Side-chain preferences of a minibinder against a Vibrionaceae PilZ domain

The binder covers a surface of this PilZ domain-containing protein from Vibrionaceae that consists of an exposed β-strand edge, an adjoining hydrophobic patch and a border rich in arginine and lysine. All structures and binding outcomes described here are computed, and none is measured.

Target sequence: MTDIRRWKRFLLNPRVKGQLYWAHKYLPRVSIVITDISEKGLGFISEWKLEEGTCELKITSLPTLQVTIKHKVTIKRGGRTWYRYGLSLRRKLHSIQMWQLKDAKKAA

Starting design, a minibinder of 67 residues: GFEFISEIEHEGIIFDVYLEKSDDLSEDAEVTVKIIASNGDVYILETKRKFVPDSVDDFLDALPYLN

Computed backbone of the complex, before any changes:
């Protein structure tokens, strides 16, 4: 399969954790595991079904980000189910923010 | 039934990718992809037809995090 031309993605290790918030909605926060980043987007895994749309993402040490949940792949193995989502960022991450996320493996 | 669509080597594991045959050929149709790994694992992906190539790539990126 030819790789789709996209912003360069970086796998994160250790896993960066975040929380999704839906502003002006009475909904619980959703904890997510962020698996990869690029300048314009994030990939994450959740065991919860999430609707597409705009929400807020909080990652420790970063300001709250405005994001859009764009697409979903349901992944099943045995009796387990995961949902892999793509997030688009309303604004590109600054280079310092990218380095902070990529270097989280040394902080863990 | 499933139709073979590709074989991918990723980090030393061979993944055979199959798409479930369906009469609904619309780009927004929900489709099932079966992925059989050479290590014995079998994965089922559910996605829209138009996103199948992207979904396989997303699956490969997610693998280290599927515990």
């Amino acid at each position: 399969m030819t790789d789709i031309r996209r912003w360069k993605r970086f796998l994160l290790n250790p896993r960066v954790k975040g929380q999704l918030y839906w502003a002006h909605k009475y909904l619980p926060r959703v904890s997510i595991v962020i698996t990869d980043i690029s300048e314009k987007g994030l990939g994450f895994i959740s065991e919860w079904k999430l609707e597409e749309g705009t929400c807020e993402l909080k990652i420790t040490s970063l300001p709250t980000l405005q994001v859009t949940i764009k697409h979903k792949v349901t992944i099943k193995r045995g009796g387990r189910t995961w949902y892999r989502y793509g997030l688009s960022l309303r604004r590109k991450l600054h280079s310092i923010q990218m380095w902070q996320l990529k270097d989280a493996k040394k902080a863990a | 039934g499933f139709e073979f669509i590709s074989e991918i080597e990723h980090e030393g594991i061979i993944f055979d990718v199959y798409l479930e045959k369906s009469d609904d050929l619309s780009e927004d149709a929900e489709v099932t992809v079966k992925i059989i790994a050479s290590n014995g694992d079998v994965y089922i992906l559910e996605t829209k037809r138009k996103f199948v190539p992207d979904s396989v790539d997303d699956f490969l990126d997610a693998l280290p995090y599927l515990n």

The binder's fourth strand pairs with the target's edge, its Ile44 and Glu46 forming backbone hydrogen bonds with target Lys76 and Thr74, respectively. Beside this pairing, binder Leu45, Phe59, Ala62, Tyr65 and Leu66 cover a patch that includes target Ile45, Val73, Ile75 and Trp82. Aspartates on the binder's helix form salt bridges with target arginines, including Arg9 and Arg84. Each variant is built on and compared with the working design, the best so far, which is initially the starting design.

(1) With p.Tyr65Trp/p.Leu66Met, the binder is expected to bind about as tightly as before. Trp65, on the helix, meets the same target residues as the tyrosine: Arg15, Thr35 and Ile45. Met66, in the following loop, retains the contacts with target Arg77 and Trp82 and also reaches Ile45 and Ile75, while binder Ala62 loses target Ile45. Hydrophobic contact seems mainly redistributed, and neither mutation is retained.

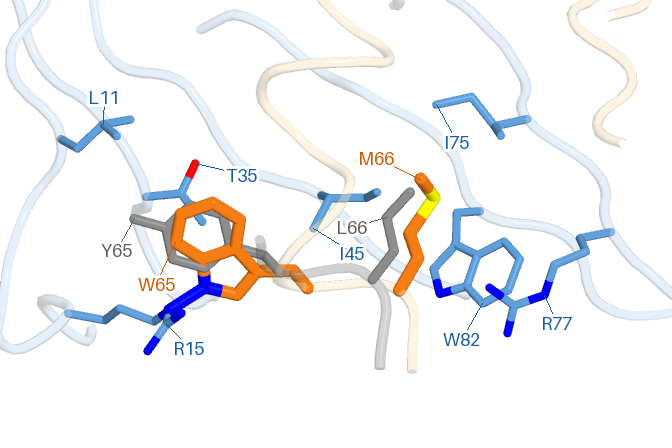
p.Tyr65Trp/p.Leu66Met near target Arg15, Thr35, Ile45, Ile75 and Trp82, with old side chains in gray, new ones in orange and target residues in blue. Only one of the repeated predictions is pictured each time, with dashes for its possible hydrogen bonds; the description keeps to bonds found in a majority of the models.

(2) The p.Phe51Lys/p.Leu66Trp variant is set against the working design, and its predicted binding is far inferior. Binder Phe51 only grazes target His71, whereas Leu66 rests on target Trp82. The variant cannot be placed reliably, so its contacts are unknown. Tryptophan may be too bulky for this site, or lysine may disturb the binder's own packing. Both are discarded.

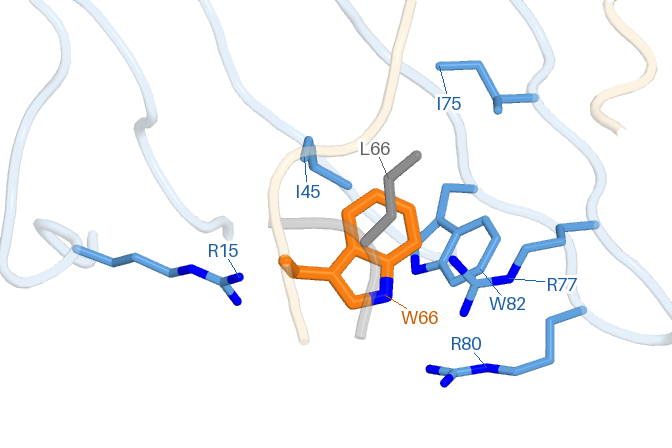
p.Leu66Trp overlaid on the working design's pose, near target Ile45, Ile75, Arg77 and Trp82.

(3) Relative to the working design, p.Tyr43Ile/p.Glu46Tyr leaves the predicted association essentially unaltered. On the pairing strand, Ile43 lies against target Arg77 as the tyrosine does. Tyr46 keeps the backbone bond to target Thr74 and trades the Lys76 salt bridge for packing on both residues. New bonds from binder Asp41 to target Arg77 and from binder Thr47 to the target Lys72 backbone may compensate. The working design stands.

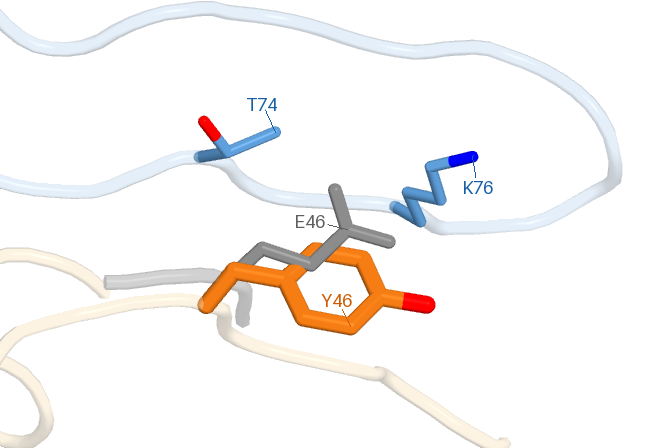
p.Glu46Tyr beside target Thr74 and Lys76.

(4) The p.Tyr43Trp/p.Ala62Val variant is predicted to bind better and becomes the working design. The larger ring of Trp43 keeps target Arg77 and extends to Ile75, while Val62 presents a larger hydrophobic side chain to target Ile45. Binder Leu66 gains target Ile45 and Ile75 but loses its backbone bond to Arg77. Binder Thr47 bonds to the target Lys72 backbone, and binder Ser55 and Asp58 lose some packing. Fuller coverage of the hydrophobic patch plausibly explains the gain, although neither mutation can be credited alone.

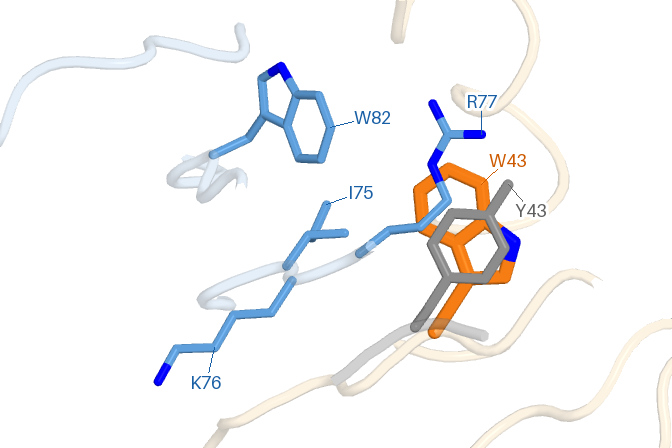
p.Tyr43Trp among target Ile75, Lys76, Arg77 and Trp82.

(5) For p.Glu46Asp/p.Asp57Tyr, the prediction is little effect on binding. The shorter Asp46 preserves the backbone bond to target Thr74 and the Lys76 salt bridge, while packing on that lysine passes to binder Ile44. On the helix, Asp57 only skims target Arg9, and Tyr57 instead reaches target Ile4. This peripheral contact brings no evident benefit, and the pair is set aside.

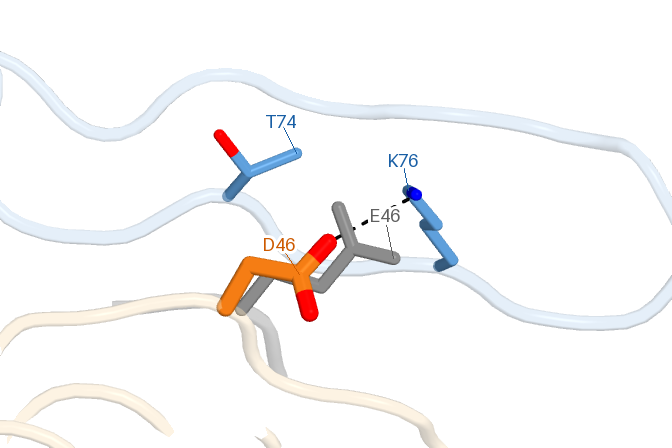
p.Glu46Asp beside target Thr74 and Lys76.

(6) With p.Asp57Asn/p.Leu66Ala, the binder is expected to bind less tightly. Asn57 has no persistent partner, but the aspartate has little contact to lose. Leu66 nestles among target Ile45, Ile75 and Trp82, which the methyl group of alanine can scarcely reach, and binder Asn67 also loses its backbone bond to target Arg80. The vacated hydrophobic site is the likelier cause, and the variant is dropped.

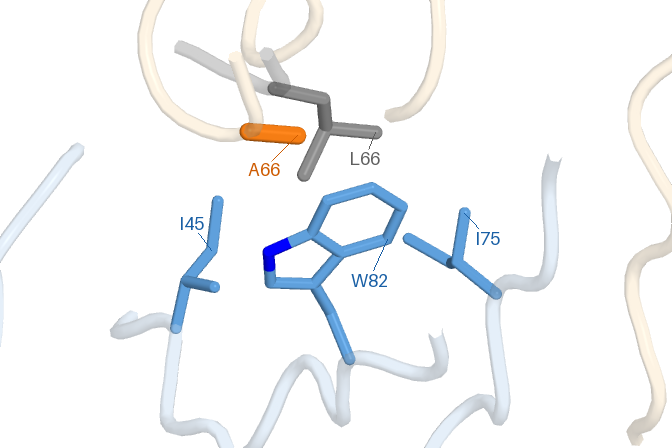
p.Leu66Ala near target Ile45, Ile75 and Trp82.

(7) Compared with the working design, p.Glu46Asp/p.Asp54Glu is indistinguishable in predicted binding. Asp46 again holds target Thr74 and Lys76. Glu54, on the helix, loses the aspartate's salt bridge with target Arg5, and binder Thr47 loses its bond to the target Lys72 backbone. Both interactions appear dispensable here, and the working design is unchanged.

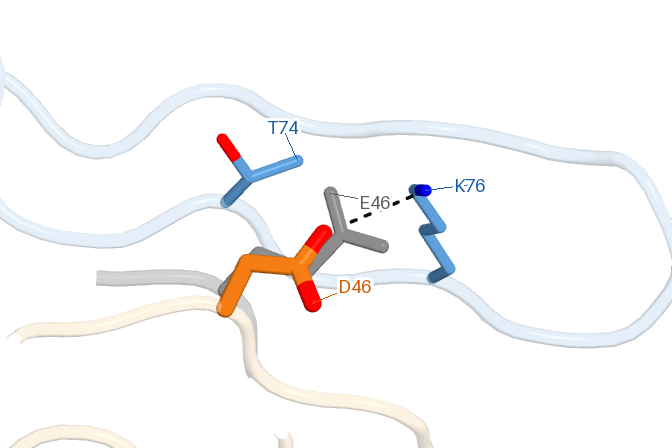
p.Glu46Asp with target Thr74 and Lys76.

(8) Relative to the working design, p.Leu45Lys/p.Ser55Gly greatly weakens the predicted association. Binder Leu45 sits against target Val73 and Ile75, and Ser55 lies at the margin of Val73. No dependable arrangement of the complex emerges. Lysine would bring a charge into a hydrophobic contact on an already basic surface, and glycine may also destabilize the helix. Neither is kept.

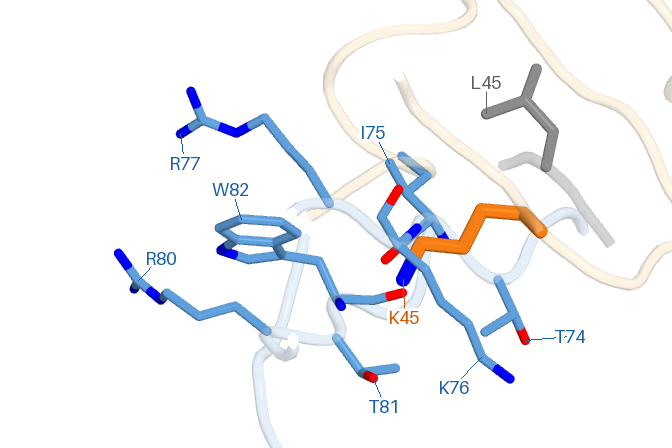
p.Leu45Lys superimposed on the working design's pose, with target Thr74, Ile75, Lys76, Arg77 and Trp82.

(9) The p.Leu45Glu/p.Asp57Glu variant is predicted to bind far worse and is dropped. Its placement on the target is again uncertain. The mutation at binder position 57 is conservative and peripheral, so suspicion falls on Glu45. Although the target carries many positive charges, its Val73 and Ile75 offer nothing to compensate a carboxylate for the loss of surrounding water.

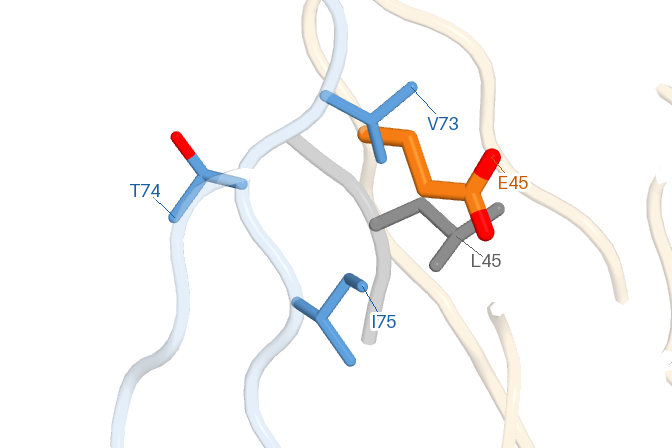
p.Leu45Glu near target Val73, Thr74 and Ile75.

(10) For p.Leu45Met/p.Glu46Asp, the prediction is reduced binding. Met45 still touches target Val73 and Ile75, and Asp46 keeps its backbone bond and salt bridge, losing only the packing on target Lys76. That loss is tolerated in variants 5 and 7, so the contacts do not readily explain this result. The pair is not adopted.

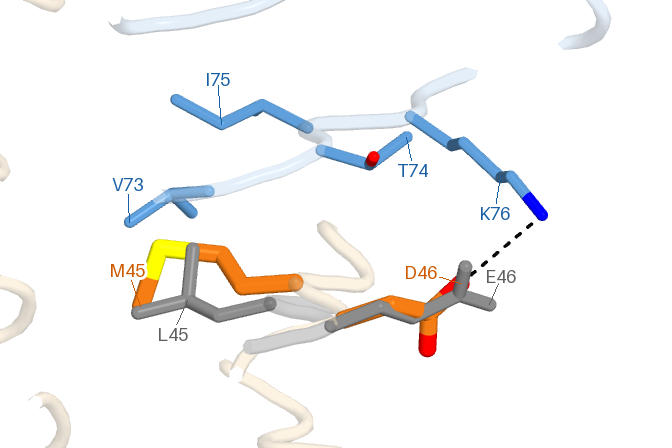
p.Leu45Met/p.Glu46Asp along target Val73, Thr74, Ile75 and Lys76.

(11) With p.Leu45Val/p.Asp57Thr, the binder is expected to bind roughly as tightly as the working design, which remains in place. Val45 keeps target Val73 but falls short of Ile75. Thr57 makes no lasting contact, and binder Thr47 loses its bond to the target Lys72 backbone. A smaller side chain thus seems acceptable at binder position 45 if it is hydrophobic, and valine also suits a β-strand.

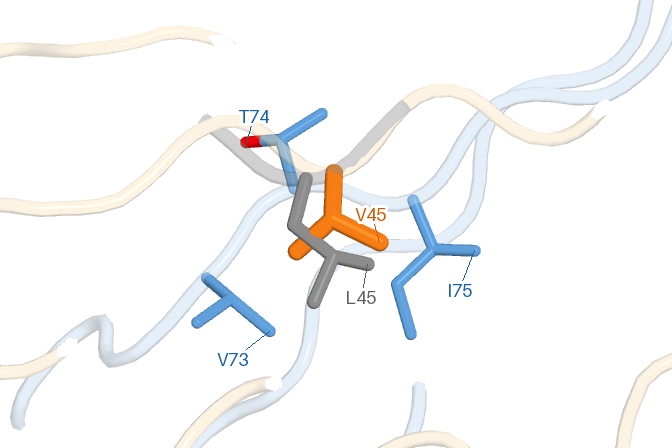
p.Leu45Val near target Val73, Thr74 and Ile75.

(12) Set against the working design, the p.Asp41Gln/p.Phe59Gln variant shows inferior predicted binding. At the strand's beginning, Gln41 lies along target Arg77 without the aspartate's salt bridge. On the helix, Gln59 gives up the phenylalanine's contact with target Ile75 and only brushes Val73. Binder Leu63 now meets Ile75, but binder Asp58 loses its salt bridge with target Arg84. Lost charge pairing and lost hydrophobic cover may both contribute, and the variant is discarded.

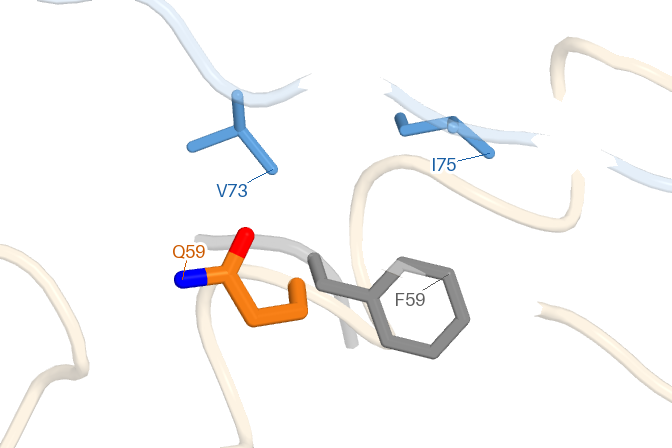
p.Phe59Gln near target Val73 and Ile75.

(13) Relative to the working design, p.Glu46Ile/p.Asp58Glu does not appreciably alter the predicted association. Ile46 forfeits the salt bridge with target Lys76 but still rests against it and bonds to Thr74. Since this bond uses the backbone, very different side chains can presumably support it. Glu58, on the helix, keeps target Arg84 and releases Arg9. Neither mutation is carried forward.

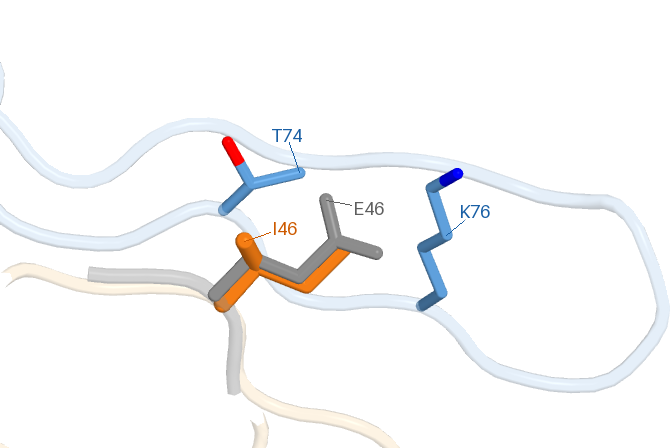
p.Glu46Ile beside target Thr74 and Lys76.

(14) The p.Val42Ala/p.Asp61Glu variant brings neither gain nor loss in predicted binding. Valine and alanine at position 42 of the binder's strand are equally marginal to target Lys76 and Arg77. Glu61, on the helix, preserves the salt bridge with target Arg9 while losing contact with Leu11, suggesting that either acid can serve. The working design is retained.

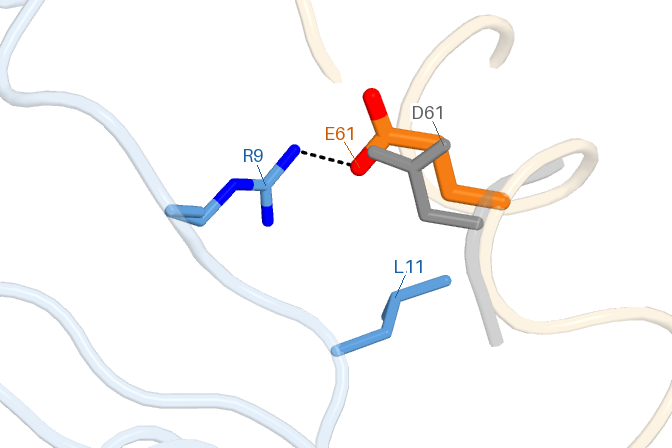
p.Asp61Glu near target Arg9 and Leu11.

(15) For p.Leu45Met/p.Asp57Met, the prediction is essentially unchanged binding. Met45 here meets target Val73 without Ile75, and Met57 finds no stable partner. Methionine can therefore be tolerated at binder position 45, and the decline in variant 10 may reflect that particular combination. The mutations are not kept.

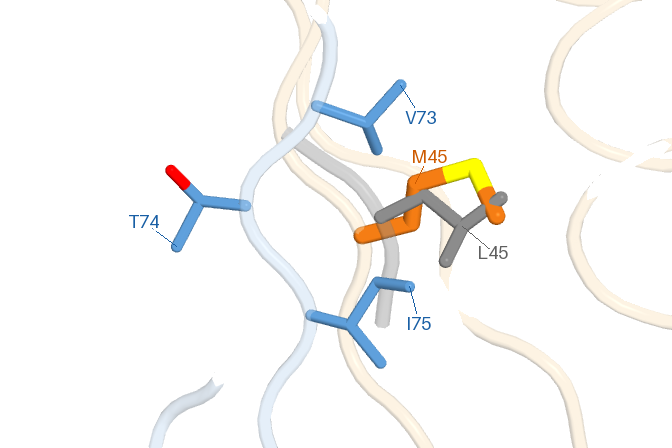
p.Leu45Met near target Val73, Thr74 and Ile75.

(16) With p.Ile44Asp/p.Leu45Glu, the binder is expected to bind much less tightly, and no credible pose is obtained. Binder Ile44 normally pairs its backbone with target Lys76, and aspartate, which favors strands poorly, may undermine that pairing. Glu45 again replaces the leucine facing target Val73 and Ile75. Its recurrence from variant 9 supports the inference that charge is unsuitable there. The variant is rejected.

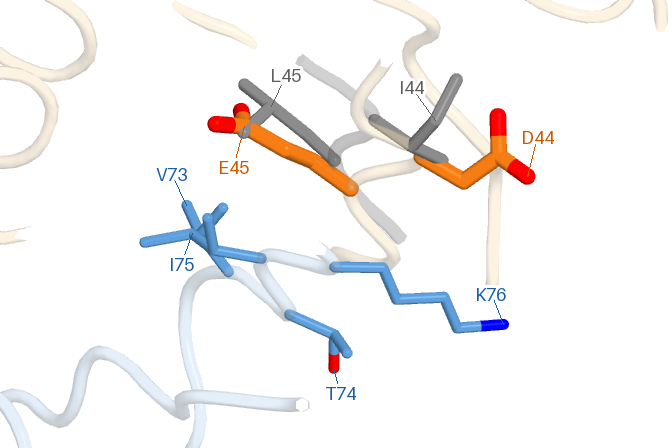
p.Ile44Asp/p.Leu45Glu along target Val73, Thr74, Ile75 and Lys76.

(17) The p.Asp61Phe/p.Leu66Ala variant is compared with the working design, and its predicted binding is far inferior. Phe61 exchanges the salt bridge with target Arg9 for packing on Arg9, Leu11 and Asp36 and a backbone bond to Arg84. Ala66 leaves the hydrophobic site and only grazes target Arg15. The binder shifts, separating its Asp58, Val62 and Tyr65 from target Arg84, Ile45 and Arg15, respectively. The decline exceeds that of variant 6, suggesting that Phe61 compounds the loss of leucine. Both mutations are discarded.

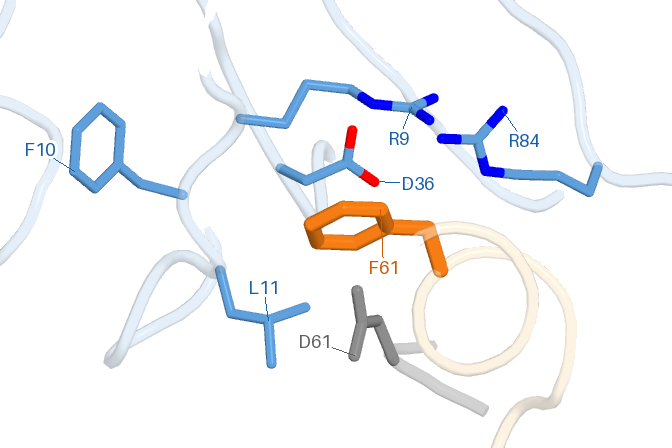
p.Asp61Phe among target Arg9, Leu11, Asp36 and Arg84.

(18) Relative to the working design, p.Ile8Val/p.Tyr65Asp strengthens the predicted association. Tyr65 lies against target Arg15 and Thr35 and donates a hydrogen bond to the target Leu12 backbone. Asp65 replaces all this with a salt bridge to Arg15, adding to the helix's acidic face. Position 8, on the binder's first strand, has no persistent target contact with either residue. The new charge pair is thus the probable cause, although an indirect effect of Val8 is not excluded. This variant becomes the working design.

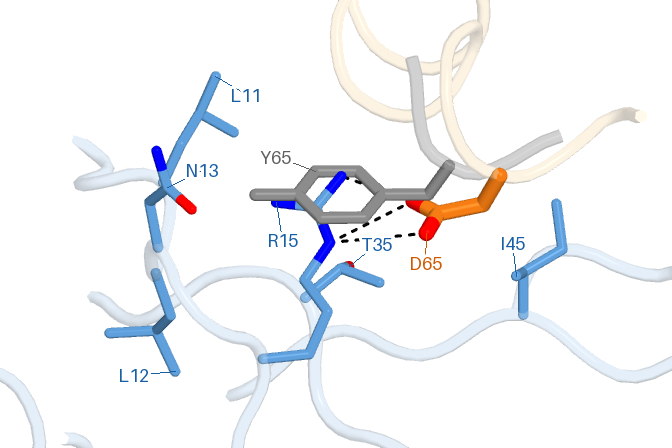
p.Tyr65Asp near target Leu12, Arg15, Thr35 and Ile45.

(19) The p.Asp41Lys/p.Asp54Asn variant is predicted to bind worse and is dropped. Binder position 54 makes no lasting contact before or after mutation. Lys41 lies against target Arg77 as the aspartate does, but brings a positive charge beside it. The binder shifts, its Trp43 losing target Ile75 and Trp82 as its Pro64 moves onto them, and its Glu46 no longer packs on target Lys76. Repulsion from the arginine is a plausible cause.

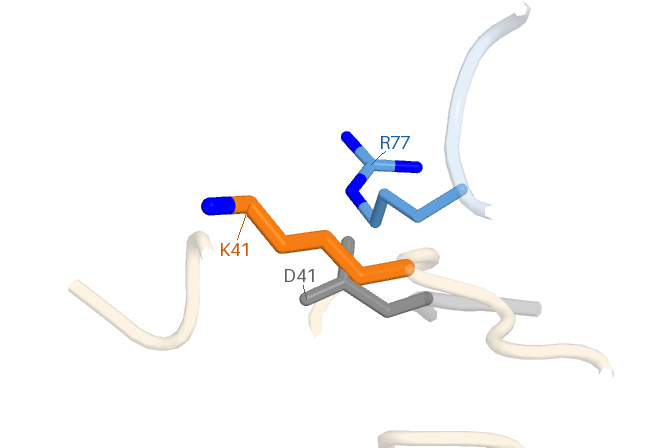
p.Asp41Lys beside target Arg77.

The best design overall is variant 18, which carries p.Ile8Val/p.Tyr43Trp/p.Ala62Val/p.Tyr65Asp. It is predicted to bind better than the starting design, and its interface is modelled with confidence.

Final design: GFEFISEVEHEGIIFDVYLEKSDDLSEDAEVTVKIIASNGDVWILETKRKFVPDSVDDFLDVLPDLN

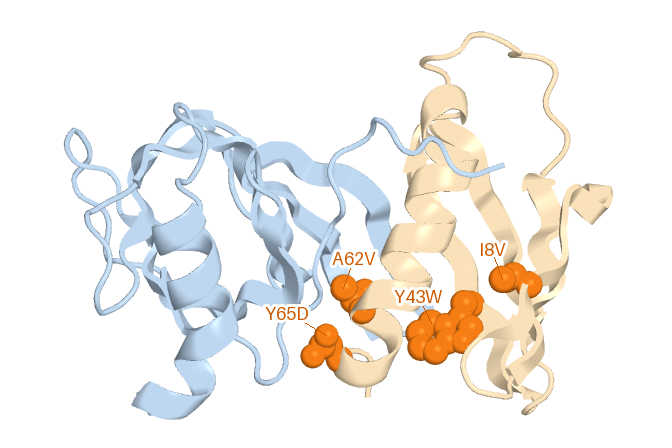
The final complex, with the target in pale blue, the binder in pale orange and the side chains that differ from the start as orange spheres.

The predictions favor a binder that pairs with the target's strand edge and covers the adjacent patch with hydrophobic side chains. Binder positions 44 and 46 supply the backbone pairing, and position 46 accepts acidic, aliphatic or aromatic residues. Position 45 calls for a hydrophobic residue: leucine, with valine or, less consistently, methionine as alternatives. The favored design combines Trp43, Phe59, Val62 and Leu66 over target Ile45, Ile75 and Trp82, and position 66 appears to need a medium-sized side chain such as leucine or methionine.

Around this core, the predictions favor acids facing the target's arginines: binder positions 58 and 61 toward Arg84 and Arg9, position 65 toward Arg15, and position 41 beside Arg77. Binder positions 42, 54 and 57 appear to contribute little. Because mutations are tested in pairs, individual attributions remain inferences. The clearest features to avoid are a charge at binder position 45 and alanine at 66, followed by lysine at 41, glutamine at 59, phenylalanine at 61 and tryptophan at 66.